# Side-chain swaps in a minibinder for an Enterococcus PTS EIIA protein

The target is a PTS EIIA type-2 domain-containing protein from Enterococcus.

Target sequence: MNDKLIQIFFDSSLTSKAEVFQLIAEQANPAKKEELYNLLQNRETVGSTLIAENIVLPHLESEAVLKSQVLFLKFRQEIDWGEQTGPVKLAIAIILKKQEEQAVKVAISQLTRTLADEEYLAELLLAEEPEAFNQLIRRKHE

Starting minibinder: QNFPAFFQWLMEILKDLDEYDEDALDEVEDMAREIAANPKNAEEVRQLALKILDKIATVREARRAQ

Predicted complex (target, then binder):
Amino acid sequence: MNDKLIQIFFDSSLTSKAEVFQLIAEQANPAKKEELYNLLQNRETVGSTLIAENIVLPHLESEAVLKSQVLFLKFRQEIDWGEQTGPVKLAIAIILKKQEEQAVKVAISQLTRTLADEEYLAELLLAEEPEAFNQLIRRKHE
Amino acid sequence: QNFPAFFQWLMEILKDLDEYDEDALDEVEDMAREIAANPKNAEEVRQLALKILDKIATVREARRAQ
Repeated sequence: MNDKLIQIFFDSSLTSKAEVFQLIAEQANPAKKEELYNLLQNRETVGSTLIAENIVLPHLESEAVLKSQVLFLKFRQEIDWGEQTGPVKLAIAIILKKQEEQAVKVAISQLTRTLADEEYLAELLLAEEPEAFNQLIRRKHE
Repeated sequence: QNFPAFFQWLMEILKDLDEYDEDALDEVEDMAREIAANPKNAEEVRQLALKILDKIATVREARRAQ
């Protein structure tokens, strides 16, 4: 699809949900990091973003977002995401700009095919090398 | 919840389908048809895809009525 839309972080040294949200907010707009962090936290109060065992889909949409992005974050250690969600090994974060172009929204919507594919998600969790992880994502979304 | 939370967000991102041009509608339709037709997908996922197809059909019907 679009190499600029997808960002890949393998073997991330992040150790807490707060650190993950700080990274997502910073990727979305460093100048508005606190506001964007709060959006991610507020979404968590509505319910879990768990989409498969050990995999979460944090997401936000805001006028503060500079550029729409999808982040694939594989963690070195399991991250405790709280009681409802449990341990997380992979976060797929969706950062969406308000009033985004149709082509970009369509491209992001194509992730539905990927997220519906439980076998593929299991492959992502099992990847132990950065090149294999990268290839699984790049080939799926080219 | 597992996968349904993402699909509910997806329906929000696509809430302005009535403004999409035909090329964009075709791409979303192709995606939704593929998801709905795949027996490996959970029934809830397939039903959400059918909702997307219904929305597209409604948009196109409204366009023909203008």

Every structure and outcome here is a computed prediction, not a laboratory measurement.

## F3P

Problem: The binder's F3 sits in the opening loop, with no steady target contact. How does the F3P candidate bind compared with the starting design, our baseline?

Solution: It is predicted to bind far more weakly and cannot be placed reliably on the target. The contacts don't explain why. The baseline stands.

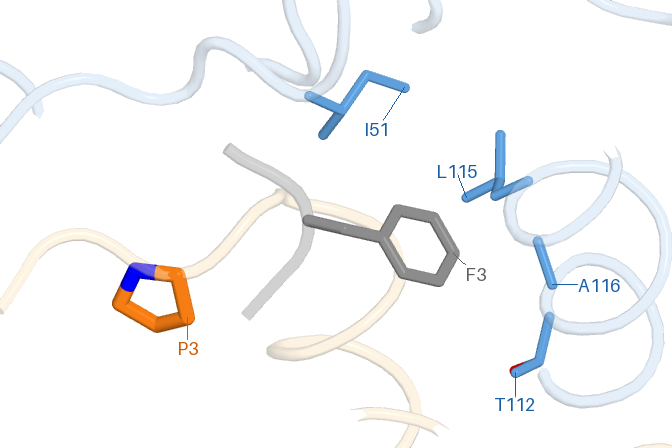
F3P laid onto the earlier design's pose near target I51, T112, L115 and A116, with the old side chain gray, the new one orange and target residues blue. In every panel, a dashed line is a polar contact in that particular model; the text follows the consensus of the predictions, so the two can differ.

## I13L

Problem: I13, in the binder's first helix, rests against target I108. After I13L, how well does the design bind?

Solution: Better than before, by prediction. L13 keeps I108 and also reaches the target's L96, K105 and S109. Leucine branches farther from the backbone, which probably fits this patch better. I13L joins the baseline.

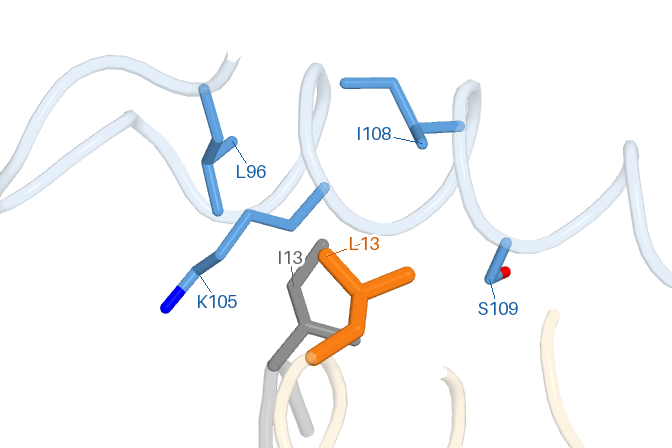
I13L with target L96, K105, I108 and S109.

## L14I

Problem: Next along the helix, L14 only grazes target S109. Does L14I compromise recognition?

Solution: Yes, predicted recognition suffers badly. I14 still just brushes S109. Elsewhere, binder E27 gains a backbone hydrogen bond to target Q110, while binder K15 loses its salt bridge with target E61. Branching beside the backbone may disturb the helix's packing. L14 stays.

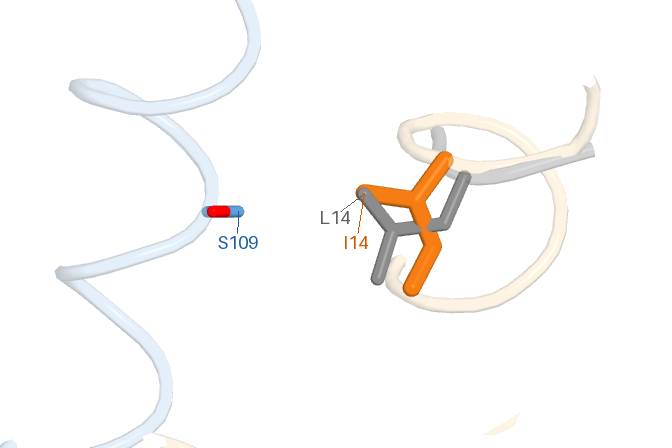
L14I beside target S109.

## F6P

Problem: F6, in the opening loop, lies against target T112 and L115. Is the F6P candidate a worse binder than the baseline?

Solution: No, it is predicted to bind better. P6 sits against target T49 and I51 instead. The binder's A5 gains a backbone hydrogen bond to target R43, F7 takes over L115, and L10 meets S109, although N2 and A5 give up packing on the target's T49–I51 loop. Proline's rigid ring plausibly sets a better path for the chain. F6P is carried forward alongside I13L.

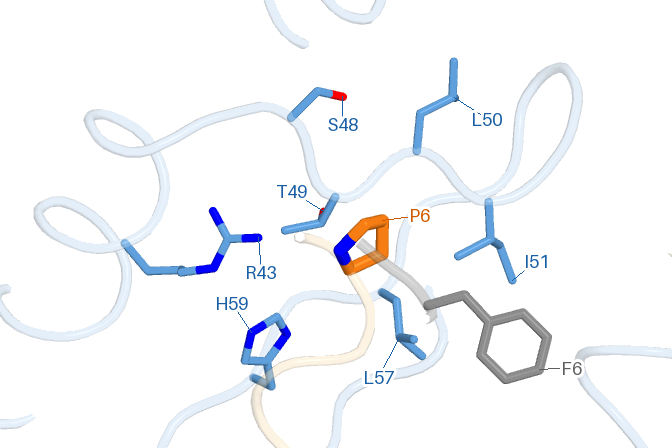
F6P with target R43, S48, T49, L50, I51, L57 and H59.

## A24Q

Problem: A24, in the binder's second helix, touches target Q102. How does A24Q compare with the baseline?

Solution: Modelled binding is weaker. Q24 leans on target V106, while the binder loses Y20's contact with K105 and D21's backbone hydrogen bond to Q102. The longer side chain probably crowds a close approach. A24 stays.

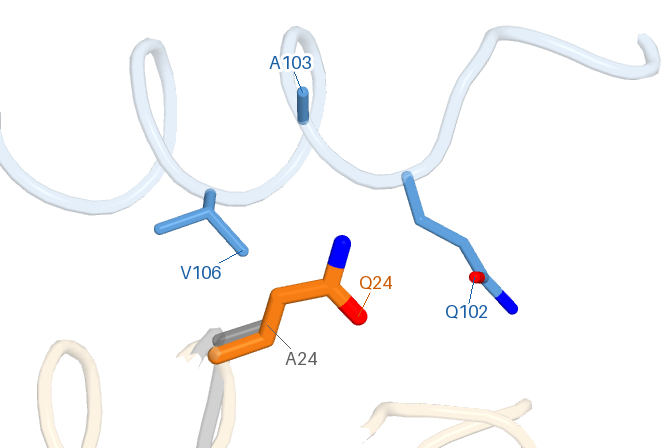
A24Q with target Q102, A103 and V106.

## A5S

Problem: The binder's A5 hydrogen-bonds through its loop backbone to target R43. How well does the design bind after A5S?

Solution: About as well as before, the prediction says. S5 keeps the bond, which needs no particular side chain. Binder P4 picks up target R43 and V46, and F7 picks up L57, but W9 loses I108. The baseline is unchanged.

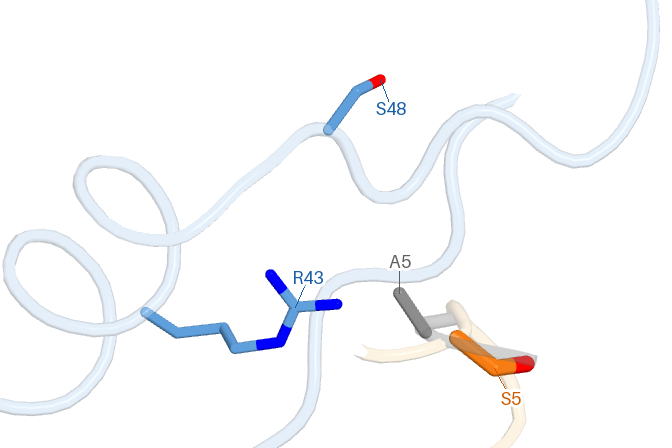
A5S with target R43 and S48.

## M31A

Problem: M31, in the second helix, spreads across target S109, Q110, T112 and R113. Does M31A compromise recognition?

Solution: Yes, the computed loss is large. A31 reaches only Q110. The binder's P6 and F7 find extra contacts, but A5 loses its bond to target R43, and W9 loses L57 and I108. Alanine seems too short to cover this stretch of target helix. M31 stays.

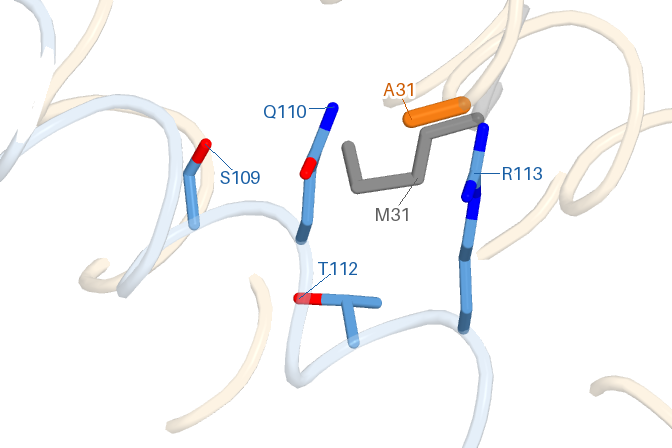
M31A with target S109, Q110, T112 and R113.

## D21E

Problem: D21, in the loop after the binder's first helix, makes a backbone hydrogen bond to target Q102. Is D21E a worse binder?

Solution: No, it is expected to bind about the same. E21 preserves both the charge and the backbone bond, so the extra length apparently matters little. The swap is not adopted.

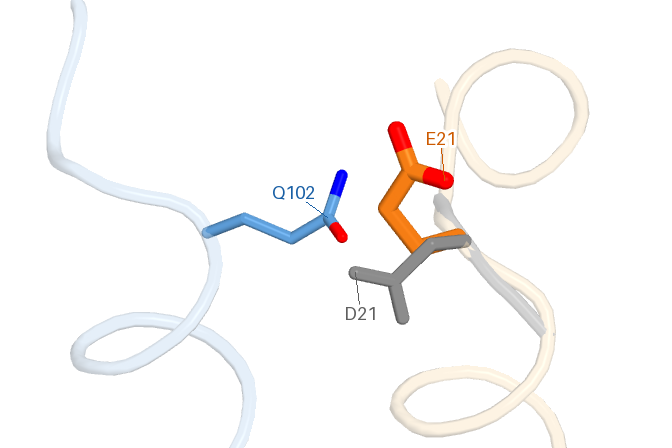
D21E beside target Q102.

## N41K

Problem: N41, in the loop after the binder's second helix, contacts target A116. How does N41K bind relative to the baseline?

Solution: More weakly, in the model. K41 still touches A116, but binder I35 loses target R113, and binder A42 loses both its backbone bond with A116 and its contact with E118. A long, positively charged side chain near R113 may unsettle this loop. N41 stays.

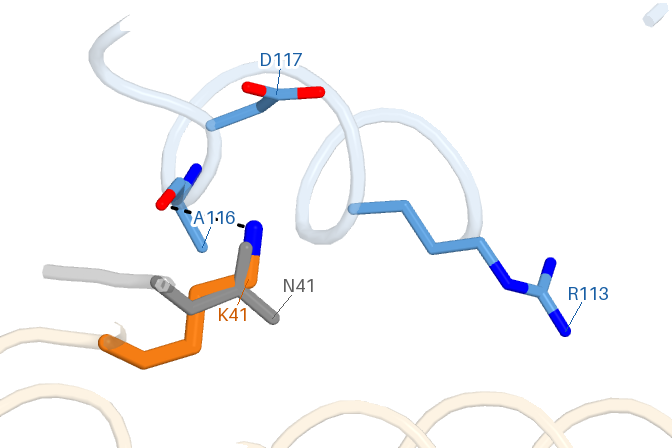
N41K with target R113, A116 and D117.

## E34S

Problem: E34, in the second helix, forms a salt bridge with target R113. After E34S, how well does the design bind?

Solution: Predicted binding is about the same. S34 hydrogen-bonds to R113, suggesting that a neutral polar partner can stand in for the charge. The baseline keeps E34.

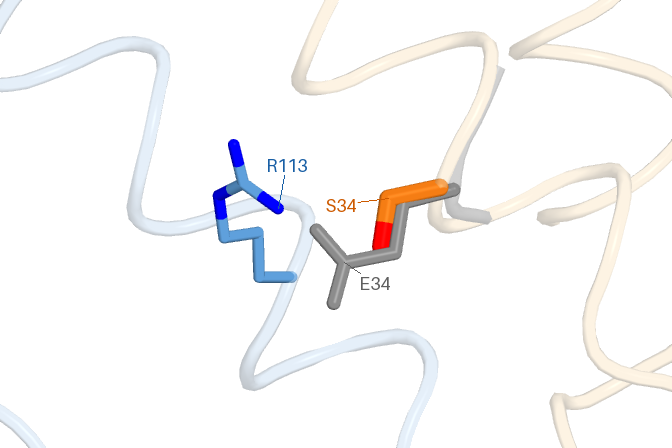
E34S beside target R113.

## F7L

Problem: F7, in the binder's opening loop, rests on target L115. Does F7L compromise recognition?

Solution: Yes, severely, according to the prediction. L7 holds no steady contact, and the binder also loses A5's bond to R43, P6's contact with T49 and W9's with L115. Leucine is hydrophobic too, but probably lacks the ring's reach and breadth. F7 stays.

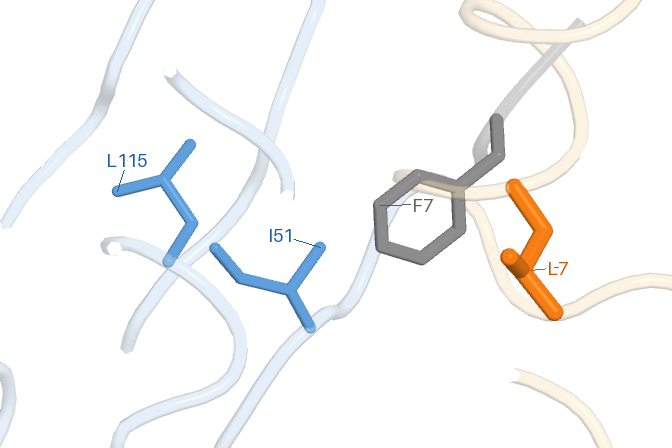
F7L with target I51 and L115.

## E27K

Problem: E27, in the second helix, lies against target V106. Is the design a worse binder after E27K?

Solution: No, modelled binding is much the same. K27 also lies against V106, so the contact likely depends on the side chain's carbon stem more than its charge. E27 is retained.

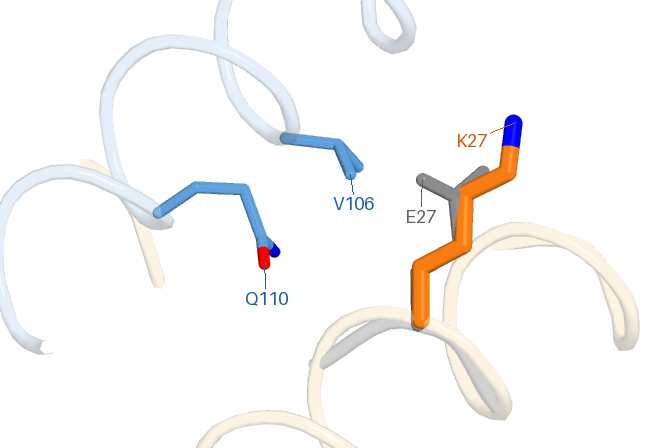
E27K with target V106 and Q110.

## I35L

Problem: I35, in the second helix, contacts target T112, R113 and A116. How does I35L compare with the baseline?

Solution: It is predicted to bind more weakly. L35 keeps only T112, and the binder also loses M31's contact with T112, N41's with A116 and A5's bond to R43. The two side chains are isomers, so shape is the likely cause. I35 stays.

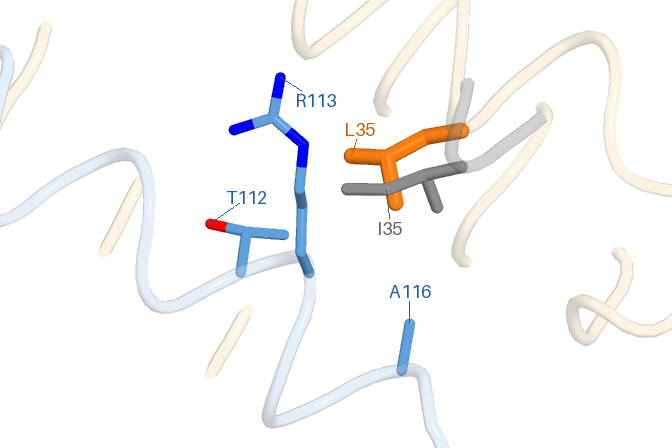
I35L with target T112, R113 and A116.

## P6S

Problem: The binder's loop residue P6 sits against target T49 and I51. How well does the design bind after P6S?

Solution: Far less well, by prediction. S6 hydrogen-bonds to the T49 backbone and touches L57, and binder F3 settles onto target L50, I51 and A52. However, A5 loses R43, and W9 loses L57 and I108. With both serine and phenylalanine trailing proline, the ring's constraint on the backbone looks important. P6 stays.

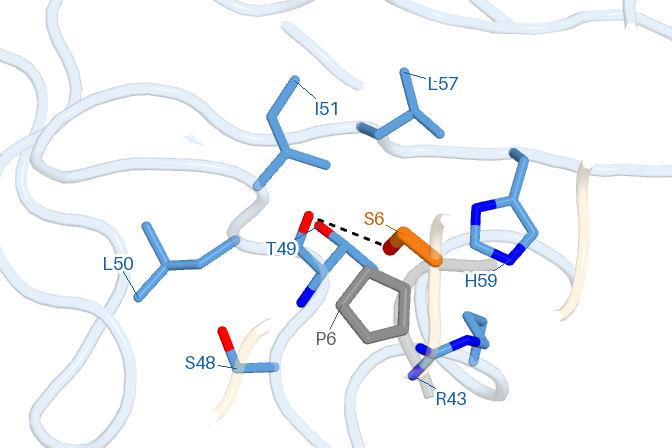
P6S with target R43, S48, T49, L50, I51, L57 and H59.

## F7A

Problem: F7A replaces the binder's loop phenylalanine that rests on target L115. Does it compromise recognition?

Solution: Yes, predicted recognition drops sharply, and no trustworthy bound arrangement emerges. As with leucine, the likely problem is too little side chain to cover L115. F7 stays.

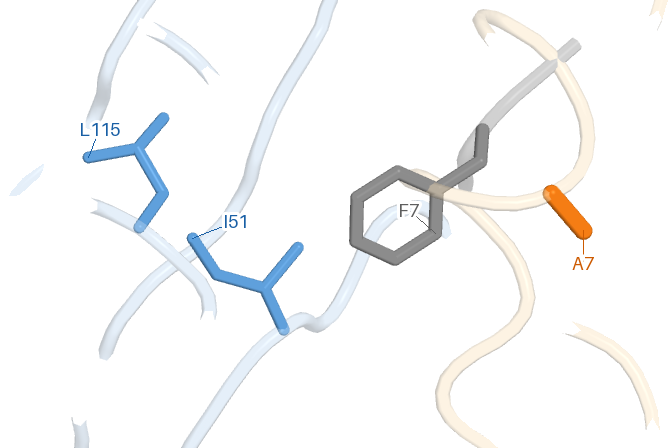
F7A with target I51 and L115.

## E34P

Problem: E34P replaces the binder's helical glutamate that pairs with target R113. Is this candidate a worse binder?

Solution: Yes, it is expected to bind much worse. P34 has no steady contact, and although binder L14 gains target S109, A5 loses its bond to R43. Unlike serine, proline offers R113 no polar side chain, and it probably distorts the helix. E34 stays.

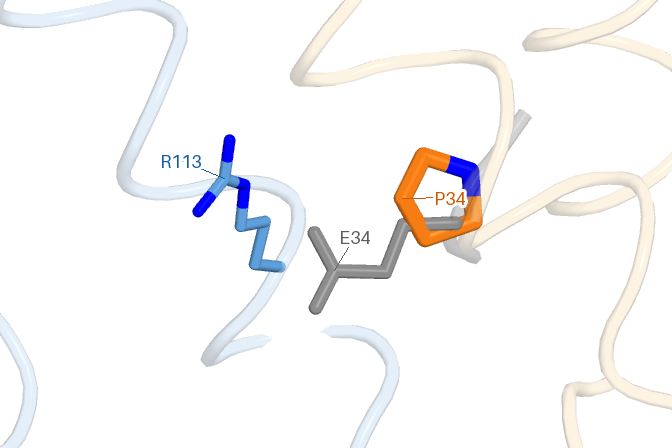
E34P beside target R113.

## A5V

Problem: A5V alters the binder's loop residue whose backbone bonds to target R43. How does it compare with the baseline?

Solution: Computed binding is about level. V5 keeps the bond and touches target G47, while binder I35 loses A116. As with serine, the backbone seems to do the work. A5 is retained.

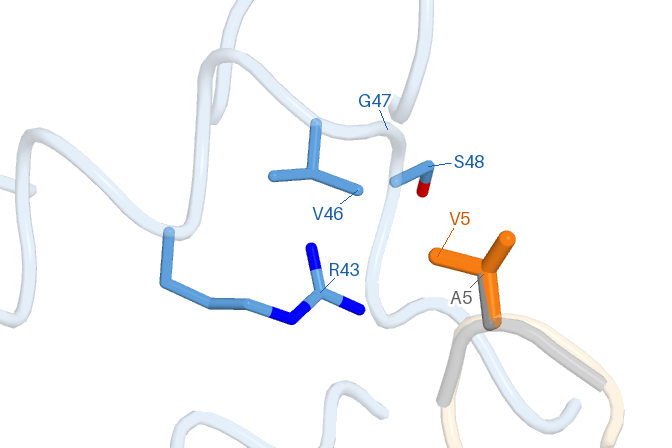
A5V with target R43, V46, G47 and S48.

## N41H

Problem: The binder's loop residue N41 contacts target A116. After N41H, how well does the design bind?

Solution: About as well as before, in the model. H41 keeps A116 and adds D117. Shorter than lysine and mostly uncharged, histidine may be easier to accommodate. The baseline keeps N41.

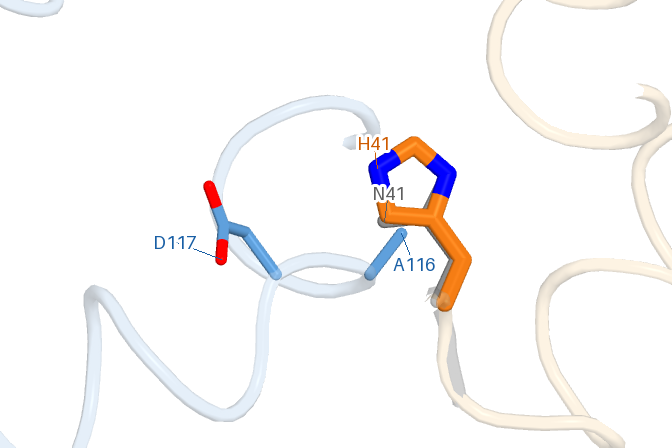
N41H with target A116 and D117.

## E19D

Problem: E19, at the end of the binder's first helix, makes a backbone hydrogen bond to target Q102. Does E19D compromise recognition?

Solution: No, predicted recognition is essentially unaffected. D19 makes the same bond, which presumably makes side-chain length unimportant. The swap is not adopted.

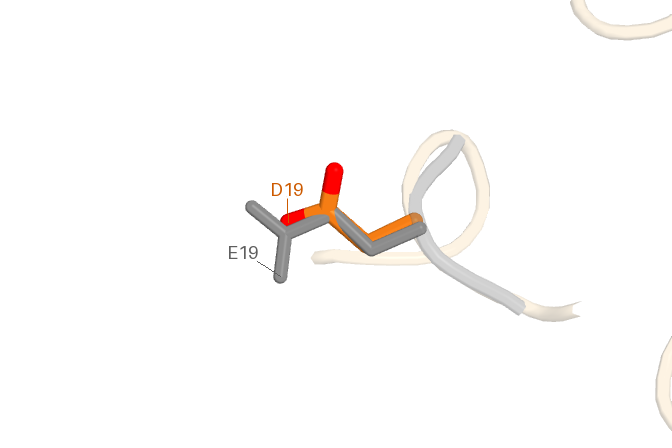
E19D, with no target residue close enough to be drawn.

## What this target wants from a binder

The best design carries I13L and F6P. It is predicted to bind far better than the start, with a confidently modelled interface.

Final sequence: QNFPAPFQWLMELLKDLDEYDEDALDEVEDMAREIAANPKNAEEVRQLALKILDKIATVREARRAQ

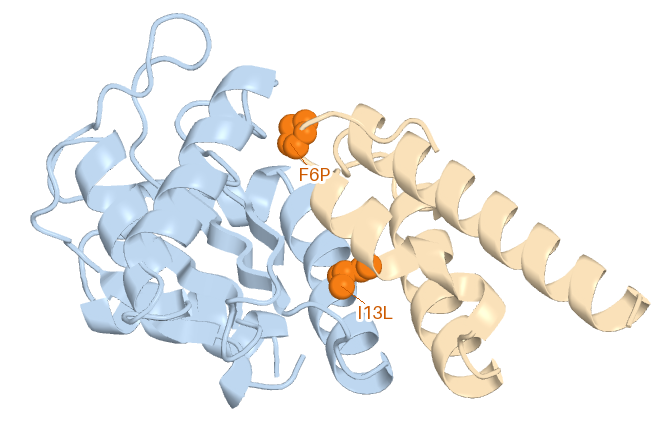
The whole final complex, with the target pale blue, the binder pale orange and the side chains that differ from the start as orange spheres.

The predictions favor well-fitted nonpolar side chains along the target helix that includes K105 through A116. On the binder, that means leucine at 13 against I108 and its neighbors, a long side chain such as methionine at 31 across S109 to R113, and isoleucine at 35 against T112, R113 and A116. Binder W9 was never swapped, but it lies against target L57, H59, I94, I108, L111 and L115.

In the binder's opening loop, the predictions favor proline at 6 against target T49 and I51, and phenylalanine at 7 over L115. They also prefer a small residue at 24, near target Q102.

Binder positions 5, 19 and 21, which bond through their backbones, tolerate the swaps tried. Position 27 accepts either charge, 34 accepts glutamate or serine facing target R113, and 41 accepts asparagine or histidine.

The predictions argue against proline at 3 or 34, serine at 6, lysine at 41, and smaller side chains at 7 or 31. Even exchanging leucine and isoleucine calls for care, since it is predicted to help at 13 but hurt at 14 and 35.